# Designing an antibody Fv against Adf-1

The target was transcription factor Adf-1 from Eumeta variegata, or possibly one domain of it. The site was a largely helical surface where acidic and basic side chains lay among a few hydrophobic ones.

Target sequence: MTDDLIELVRQRKVIYDSKCKDYKDHFMRNAAWEEIAEILEQPVNKCKDDWAKLRNAFASALKRRRNKKSGQAAAALVPWKYEESLSFLLPYMECRSTKQM

Starting Fv: VH: QVQLVQSGGGVVQPRRSLRLSCAASGFTSNNPQMHWVRQAPGKGLEWVAVIGPTPSLTYYADSVKGRFTVSRDNSKNTLYLQMNSLRAEDTSVYYCARAEPFPLSPFGFIEVMATWGQGTLVTVSS VL: QPVLTQPPSASGSPGQRVTISCSGSSSNIGGNYVNWYQQLPGTAPKLLIYSNNKRPSGVPDRFSGSKSGTSASLAISGLQSEDEAVYYCAAQKKRRALAWVFGGGTKLTVL

The two are predicted to dock like this:
Amino acid sequence: MTDDLIELVRQRKVIYDSKCKDYKDHFMRNAAWEEIAEILEQPVNKCKDDWAKLRNAFASALKRRRNKKSGQAAAALVPWKYEESLSFLLPYMECRSTKQM
Amino acid sequence: QVQLVQSGGGVVQPRRSLRLSCAASGFTSNNPQMHWVRQAPGKGLEWVAVIGPTPSLTYYADSVKGRFTVSRDNSKNTLYLQMNSLRAEDTSVYYCARAEPFPLSPFGFIEVMATWGQGTLVTVSS
Amino acid sequence: QPVLTQPPSASGSPGQRVTISCSGSSSNIGGNYVNWYQQLPGTAPKLLIYSNNKRPSGVPDRFSGSKSGTSASLAISGLQSEDEAVYYCAAQKKRRALAWVFGGGTKLTVL
Repeated sequence: MTDDLIELVRQRKVIYDSKCKDYKDHFMRNAAWEEIAEILEQPVNKCKDDWAKLRNAFASALKRRRNKKSGQAAAALVPWKYEESLSFLLPYMECRSTKQM
Repeated sequence: QVQLVQSGGGVVQPRRSLRLSCAASGFTSNNPQMHWVRQAPGKGLEWVAVIGPTPSLTYYADSVKGRFTVSRDNSKNTLYLQMNSLRAEDTSVYYCARAEPFPLSPFGFIEVMATWGQGTLVTVSS
Repeated sequence: QPVLTQPPSASGSPGQRVTISCSGSSSNIGGNYVNWYQQLPGTAPKLLIYSNNKRPSGVPDRFSGSKSGTSASLAISGLQSEDEAVYYCAAQKKRRALAWVFGGGTKLTVL
């Protein structure tokens, strides 16, 4: 279910791609979430809340990886379970603004 | 343009194992969903397995769950199907398929099986 | 056995219109997108229709798709001899974003 949510969001760029022409369009973003919720057979707000938690956890995982590179041994760092699955977010996350997705 | 070249088929006895390969050639800048779809002689298509952009996201048809394992090596652009405990009913042409992004107006894309390999025959026979 | 039900055969004469039905359920077609595939003899399937009614580049506009409720339909107008093939509907399953199911296929004969 978490893996399914990640994949469905990846296919709906309006949710995470600030360069998408409809990115600031609340109707289009809500429509994307309603479709995801219909497919997952879950409440819309649960899908949104779960995604927010995943996005925040990913930002935290990236911060930990950057801090370990400063102190070396980054190759020994155990990746967070969904870090690879969420790697499509990397182009939309800046070092100073990773708190916004 | 991406092409899929399959290998690893053949004749094998029941309860034995076989590994199929599906190598992508041409330029690719992403790691799309990859699928296995099989077709028994004279029969229709049966979806078998999928692996997501990362190796941890996999689903299997009930008919193969626990016996088949899909995997991928993104550094080699190669998809694998490990088939264990083979049965006569596993005899089929096995296709690999690459999901391709298509527009899903107004808010993104949908990935659908669009690029297919040539098929590899697996015959399970005593 | 296929999860999606299609008639096993269909036929039409050149120039005519034929439709091929695909019946599913609320757990697949009724909440997801339907694709159609054409399989010519001895070849791999080819994507014909995606997202219910959209044609990929290179597919003639005489092929069209539609969806209503838990059913989908492929229509072929201006039937040609090269349209003789097996046609499959496909849909994703709910709760499994990447899992697919196929119909049993419809063998189209051009008379």

All structures and binding outcomes here came from computational prediction, and none was measured. Binder residues carry H: or L: for the heavy or light chain, and target residues have no prefix. Numbering runs sequentially along each chain and follows no antibody scheme.

In the starting model, CDR-H3 laid H:F107 against R12, V14, A31, A32 and E35, with backbone hydrogen bonds to K13 and V14. CDR-H2 reached D3, D4 and E84, while the light chain met the target's N-terminal segment and the stretch from E35 to E41.

## The charged patch at E7 and R10, and CDR-L3

Predicted engagement of the target by the H:Q33K + H:T54H + H:E111Q variant fell sharply against the starting design. H:Q33 in CDR-H1 had hydrogen-bonded to E7, H:T54 in CDR-H2 had rested on E84, and H:E111 in CDR-H3 had formed a salt bridge with R10. The variant could not be placed reliably, so its new contacts were unknown. Adding a positive charge while removing R10's acidic partner may have upset this patch, but no single mutation could be blamed.

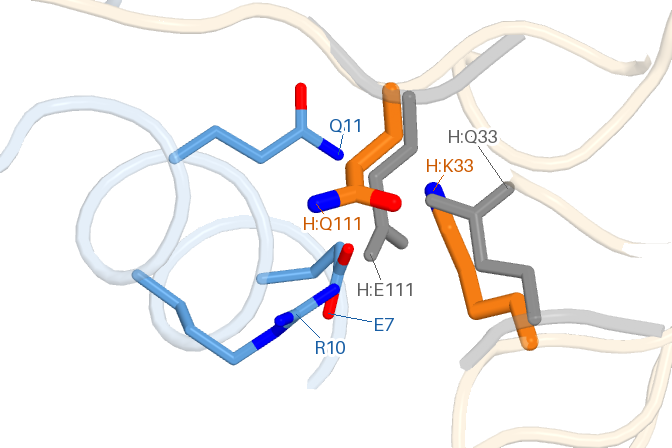
H:E111Q and H:Q33K near E7, R10 and Q11, overlaid on the earlier pose, with old side chains gray, new ones orange and target residues blue. Dashes in these pictures mark polar contacts in a single prediction; some don't hold up in repeat predictions, and the text doesn't count them.

Predicted affinity for H:E111T + L:R96W + L:L98V was also far below that of the start. In CDR-L3, L:R96 had only grazed D4, and L:L98 had lain against E7. No dependable pose emerged. Threonine could not supply the salt bridge to R10, and a bulky tryptophan and a shorter valine may have fitted the acidic helix poorly.

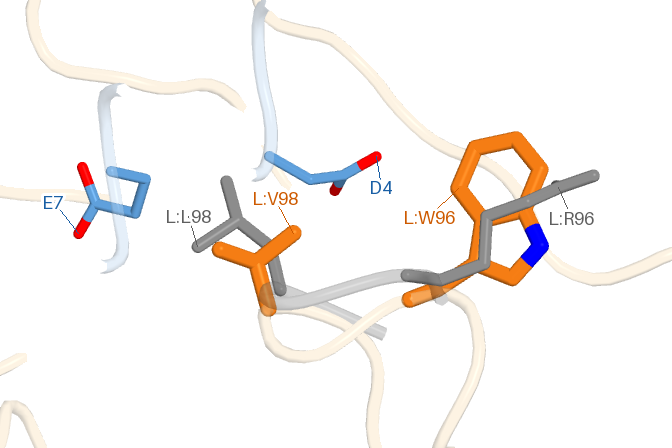
L:R96W and L:L98V beside D4 and E7, overlaid on the earlier pose.

Variant L:R95H + L:R96S + L:A97L behaved in the model as a much weaker binder than the start. L:R95 had touched M1, paired with E41 and made a backbone hydrogen bond with I39. L:A97 had nestled against D4 and L8, bonding to D4 through its backbone. The new arrangement was uncertain, but mostly neutral histidine is a poor substitute in a salt bridge, and leucine may have crowded the space that alanine occupied.

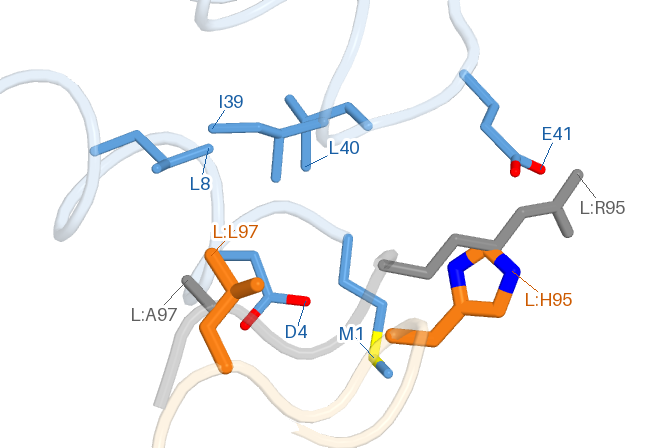
L:R95H and L:A97L with M1, D4, L8, I39, L40 and E41.

## CDR-H3 along R10 to K13

The modelled interface for H:F109M + H:E111D + L:N32H was far worse than the starting one. H:F109 had covered R10, Q11 and K13 while bonding to the Q11 backbone, and L:N32 in CDR-L1 had just brushed I39. With no trustworthy pose, the cause could only be inferred. Methionine lacks a flat face to lay against these long side chains, and aspartate keeps the charge of glutamate but may not have reached R10.

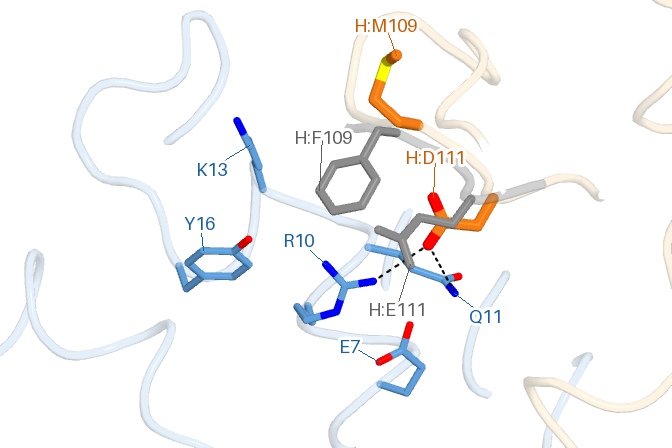
H:F109M and H:E111D with E7, R10, Q11, K13 and Y16.

H:L57G + H:P106Q + H:F109T was predicted to leave the Fv binding much less tightly than the start. H:L57 in CDR-H2 had leaned on D3 and H:P106 on M28, so three nonpolar contact residues went at once, including the H:F109 ring. That loss plausibly explained why the model found no convincing placement. The starting Fv remained the best design so far.

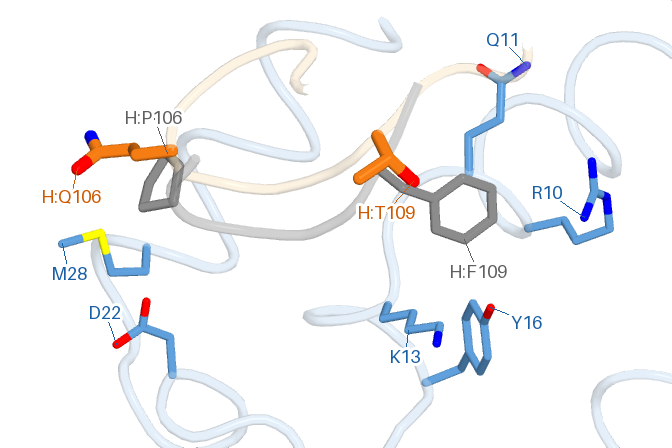
H:F109T and H:P106Q with R10, Q11, K13, Y16, D22 and M28.

## The rim at E84 and I39, and CDR-H1

The H:T54A + L:Q92R variant was expected to bind more avidly than the start. Where threonine had met E84, H:A54 sat against both E84 and S85, perhaps because a smaller side chain let the loop approach. L:Q92 in CDR-L3 had made no lasting contact, and arginine only grazed I39. Elsewhere, L:R96 gained a salt bridge with D4 and L:A97 reached E7, while H:Y59 lost its packing against D4 and L:R95 its backbone bond to I39. Both mutations were carried forward, their separate shares unknown.

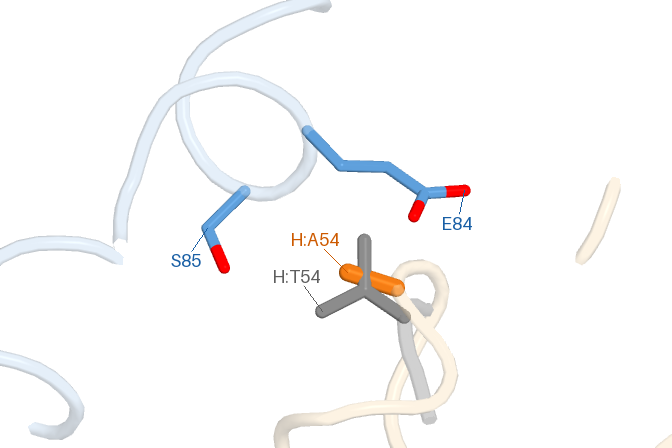
H:T54A beside E84 and S85.

Computed engagement by the H:Q33R variant dropped steeply from the new best design so far. Glutamine had hydrogen-bonded to E7, and arginine might have seemed a natural partner for that acid, yet no reliable pose resulted. This mutation came alone, so the effect was its own. A long cation may have been crowded here or repelled by nearby R10, which would also fit the earlier variant containing H:Q33K.

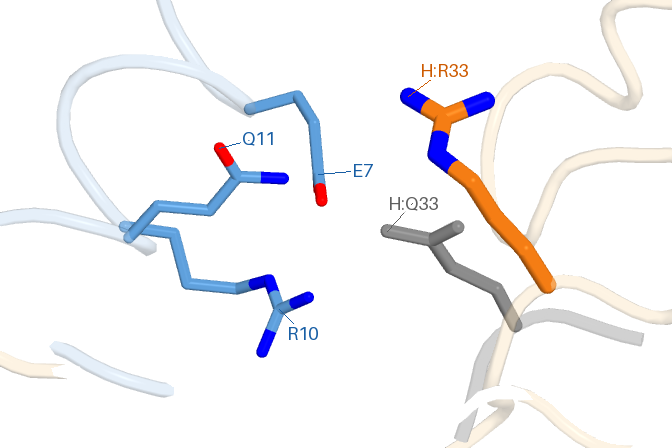
H:Q33R with E7, R10 and Q11.

Predicted affinity for H:P55V + L:N32D + L:A99V improved on the best design so far. H:P55 had hardly met E84, whereas valine made a backbone hydrogen bond to it, plausibly through the amide hydrogen that proline lacks. L:D32 settled against I39 more fully than asparagine had, and position L:99 made no steady contact in either form. H:E111 gained a backbone bond to Q11, H:Y59 switched its hydrogen bond from D4 to D3, and L:R92 came near the similarly charged R12. All three mutations were kept.

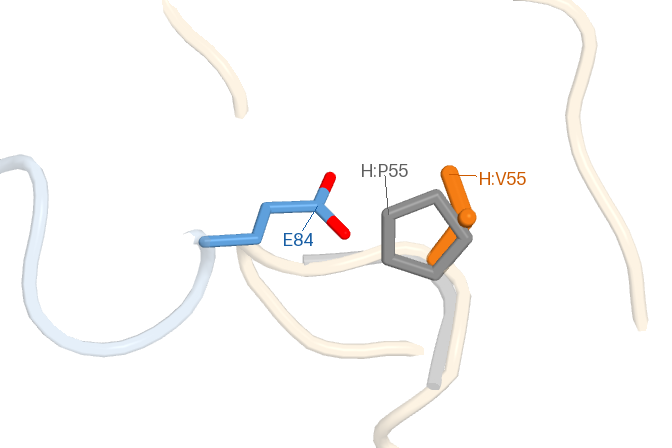
H:P55V beside E84.

## The D3 contact and the shape of CDR-H3

Variant H:L57T + H:A99G + H:S105P behaved as an improved binder in the model and became the best design so far. Threonine kept the contact that leucine had made with D3, offering that acid a more polar neighbour. Neither CDR-H3 position held a steady contact before or after, although glycine and proline could have altered the loop's preferred shape. H:F107 gained packing against V14, and H:Y59 against D3.

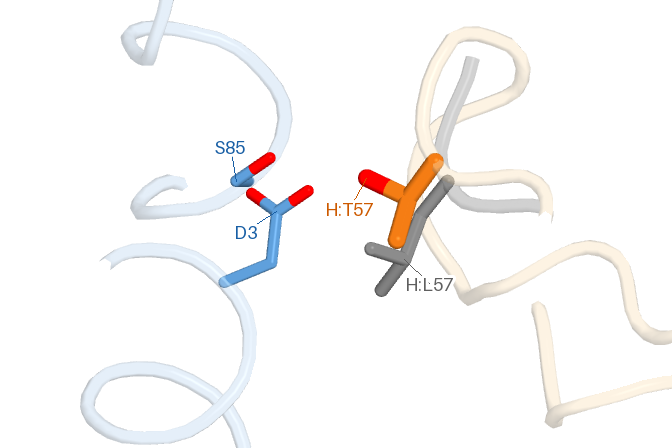
H:L57T with D3 and S85.

The predicted interface for H:L104N was better again, and the mutation was carried forward. Neither leucine nor asparagine at this CDR-H3 position touched the target consistently. H:Y59 left D3 and resumed its hydrogen bond to D4, but the contacts did not explain the gain.

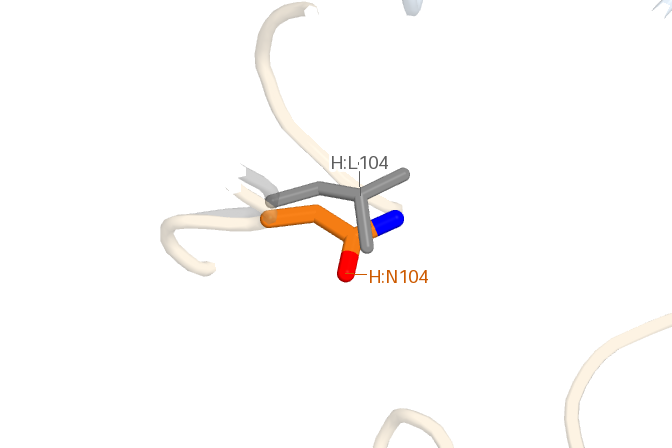
H:L104N, with no target residue close enough to be drawn.

## Around K13 and E41

By prediction, H:V55T + H:G108Y + L:R95E left the Fv binding far less tightly than the best design so far. L:R95, which by then lay against L40 and E41 and again bonded to the I39 backbone, became an acid beside acidic E41, a likely repulsion. H:G108 had skimmed Q11, R12 and K13. Tyrosine there pressed on K13, while neighbouring H:F107 lost its backbone bond and packing with V14. H:Y59 also lost its bond to D4. H:T55 made a backbone bond to E84, which valine by then only grazed, but this evidently did not compensate.

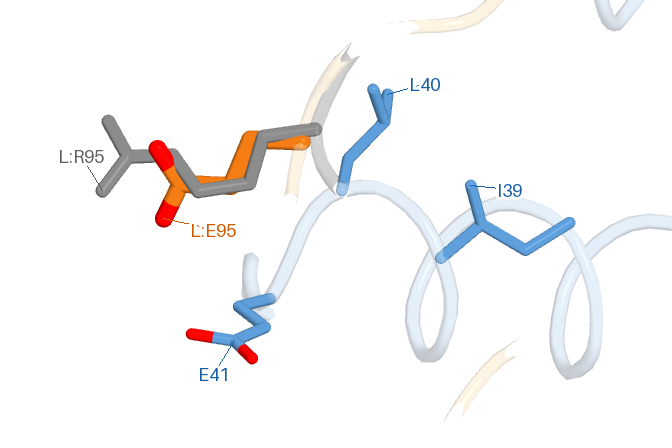
L:R95E with I39, L40 and E41.

The H:T57S + H:F109N variant was expected to bind less avidly than the best design so far. Serine gave up the D3 contact, and asparagine retained only a light touch on Q11, losing the ring's packing and the backbone bond. H:I110 picked up Q11 and H:Y59 shifted to D3, while L:Y33 lost its packing against E35. The result fitted a preference for phenylalanine at H:109, though that position was never changed alone.

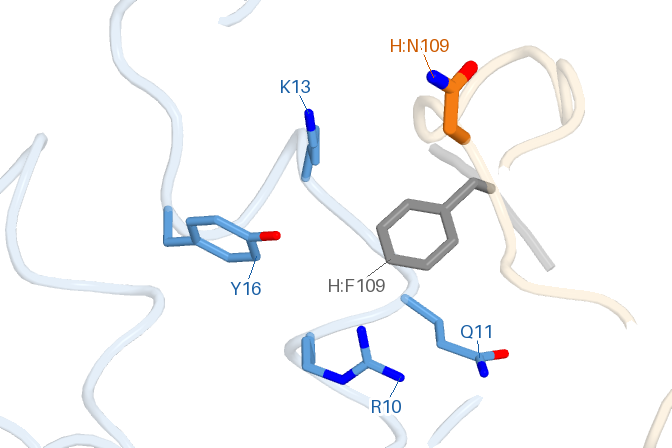
H:F109N with R10, Q11, K13 and Y16.

## The helix from D3 to R10

Modelled engagement by the H:Y59F variant stayed about level with the best design so far. Removing the hydroxyl from this CDR-H2 residue ended its hydrogen bond to D4, and the ring rested on D3 instead. The bond was probably worth little, or the new packing offset it. Tyrosine was retained.

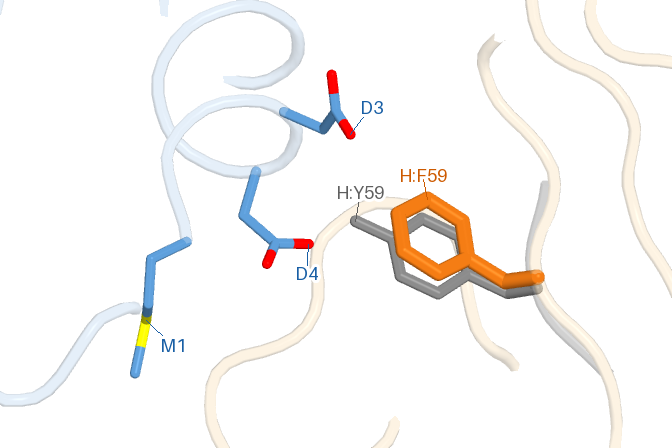
H:Y59F with M1, D3 and D4.

Predicted affinity for H:Y59D + L:R96N was likewise essentially unaltered, and the pair was not adopted. H:D59 made no steady contact, and L:N96 merely brushed D4 and I39. Both a hydrogen bond and a salt bridge to D4 thus disappeared at no clear cost, perhaps because water could serve those groups about as well.

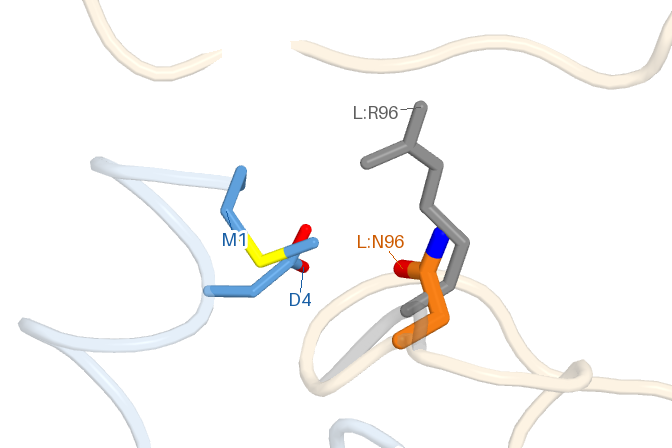
L:R96N with M1 and D4.

Variant H:P53I + H:G108L + L:R96K behaved in the model as a weaker binder than the best design so far. Isoleucine in CDR-H2 lay against R10 as proline had, lysine failed to keep the D4 salt bridge, and H:L108 lost glycine's light contacts. H:Y59 moved to D3, and L:D32 lost its packing against I39. As in the variant with H:G108Y, H:F107 lost its backbone bond to V14, suggesting that a bulky side chain at H:108 disturbed the loop's fit.

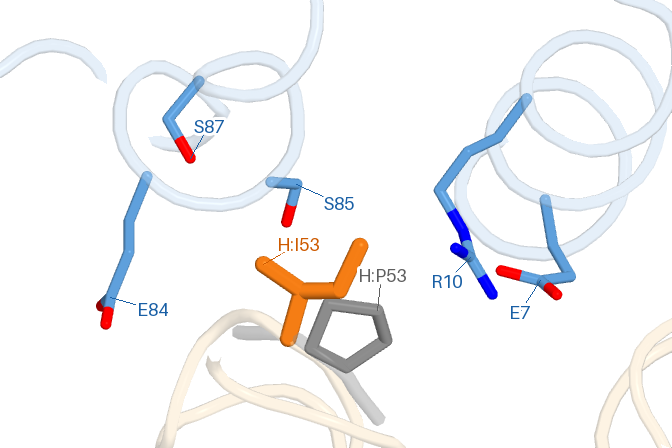
H:P53I with E7, R10, E84, S85 and S87.

## The whole interface

The overall best design carried H:T54A + H:P55V + H:L57T + H:A99G + H:L104N + H:S105P + L:N32D + L:Q92R + L:A99V. It was predicted to bind far better than the start, with a confidently modelled interface.

Final Fv: VH: QVQLVQSGGGVVQPRRSLRLSCAASGFTSNNPQMHWVRQAPGKGLEWVAVIGPAVSTTYYADSVKGRFTVSRDNSKNTLYLQMNSLRAEDTSVYYCARGEPFPNPPFGFIEVMATWGQGTLVTVSS VL: QPVLTQPPSASGSPGQRVTISCSGSSSNIGGDYVNWYQQLPGTAPKLLIYSNNKRPSGVPDRFSGSKSGTSASLAISGLQSEDEAVYYCAARKKRRALVWVFGGGTKLTVL

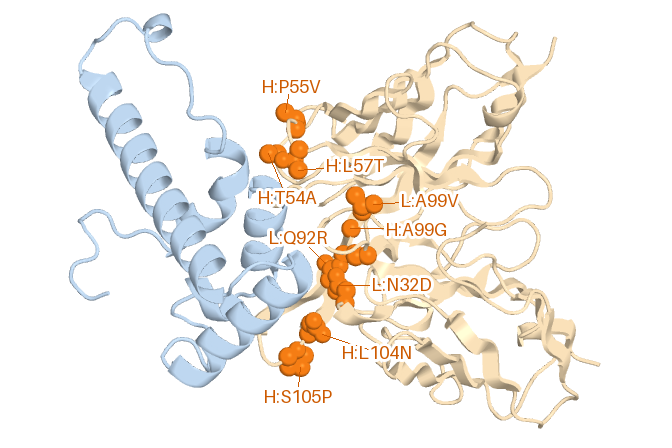
The final complex, with the target pale blue, the binder pale orange and side chains that differ from the start as orange spheres.

The predictions favored keeping the central contacts intact: phenylalanines at H:107 and H:109 with backbone bonds to Q11, K13 and V14, glycine between them, glutamate at H:111 facing R10, and neutral glutamine at H:33 facing E7. In the light chain, they favored arginine at L:95 beside E41 and a small residue at L:97 against D4 and L8. Of these preferences, only that at H:33 was tested alone, and the case for H:F107 rested on its contacts.

Gains came with changes at the rim and at loop positions away from the target, including alanine at H:54, valine at H:55, threonine at H:57 and asparagine at H:104. The side-chain bonds from H:Y59 and L:R96 to D4 appeared dispensable. The predictions argued against a long cation at H:33, bulk at H:108, an acid at L:95, and giving up either the H:F109 ring or the H:E111 salt bridge.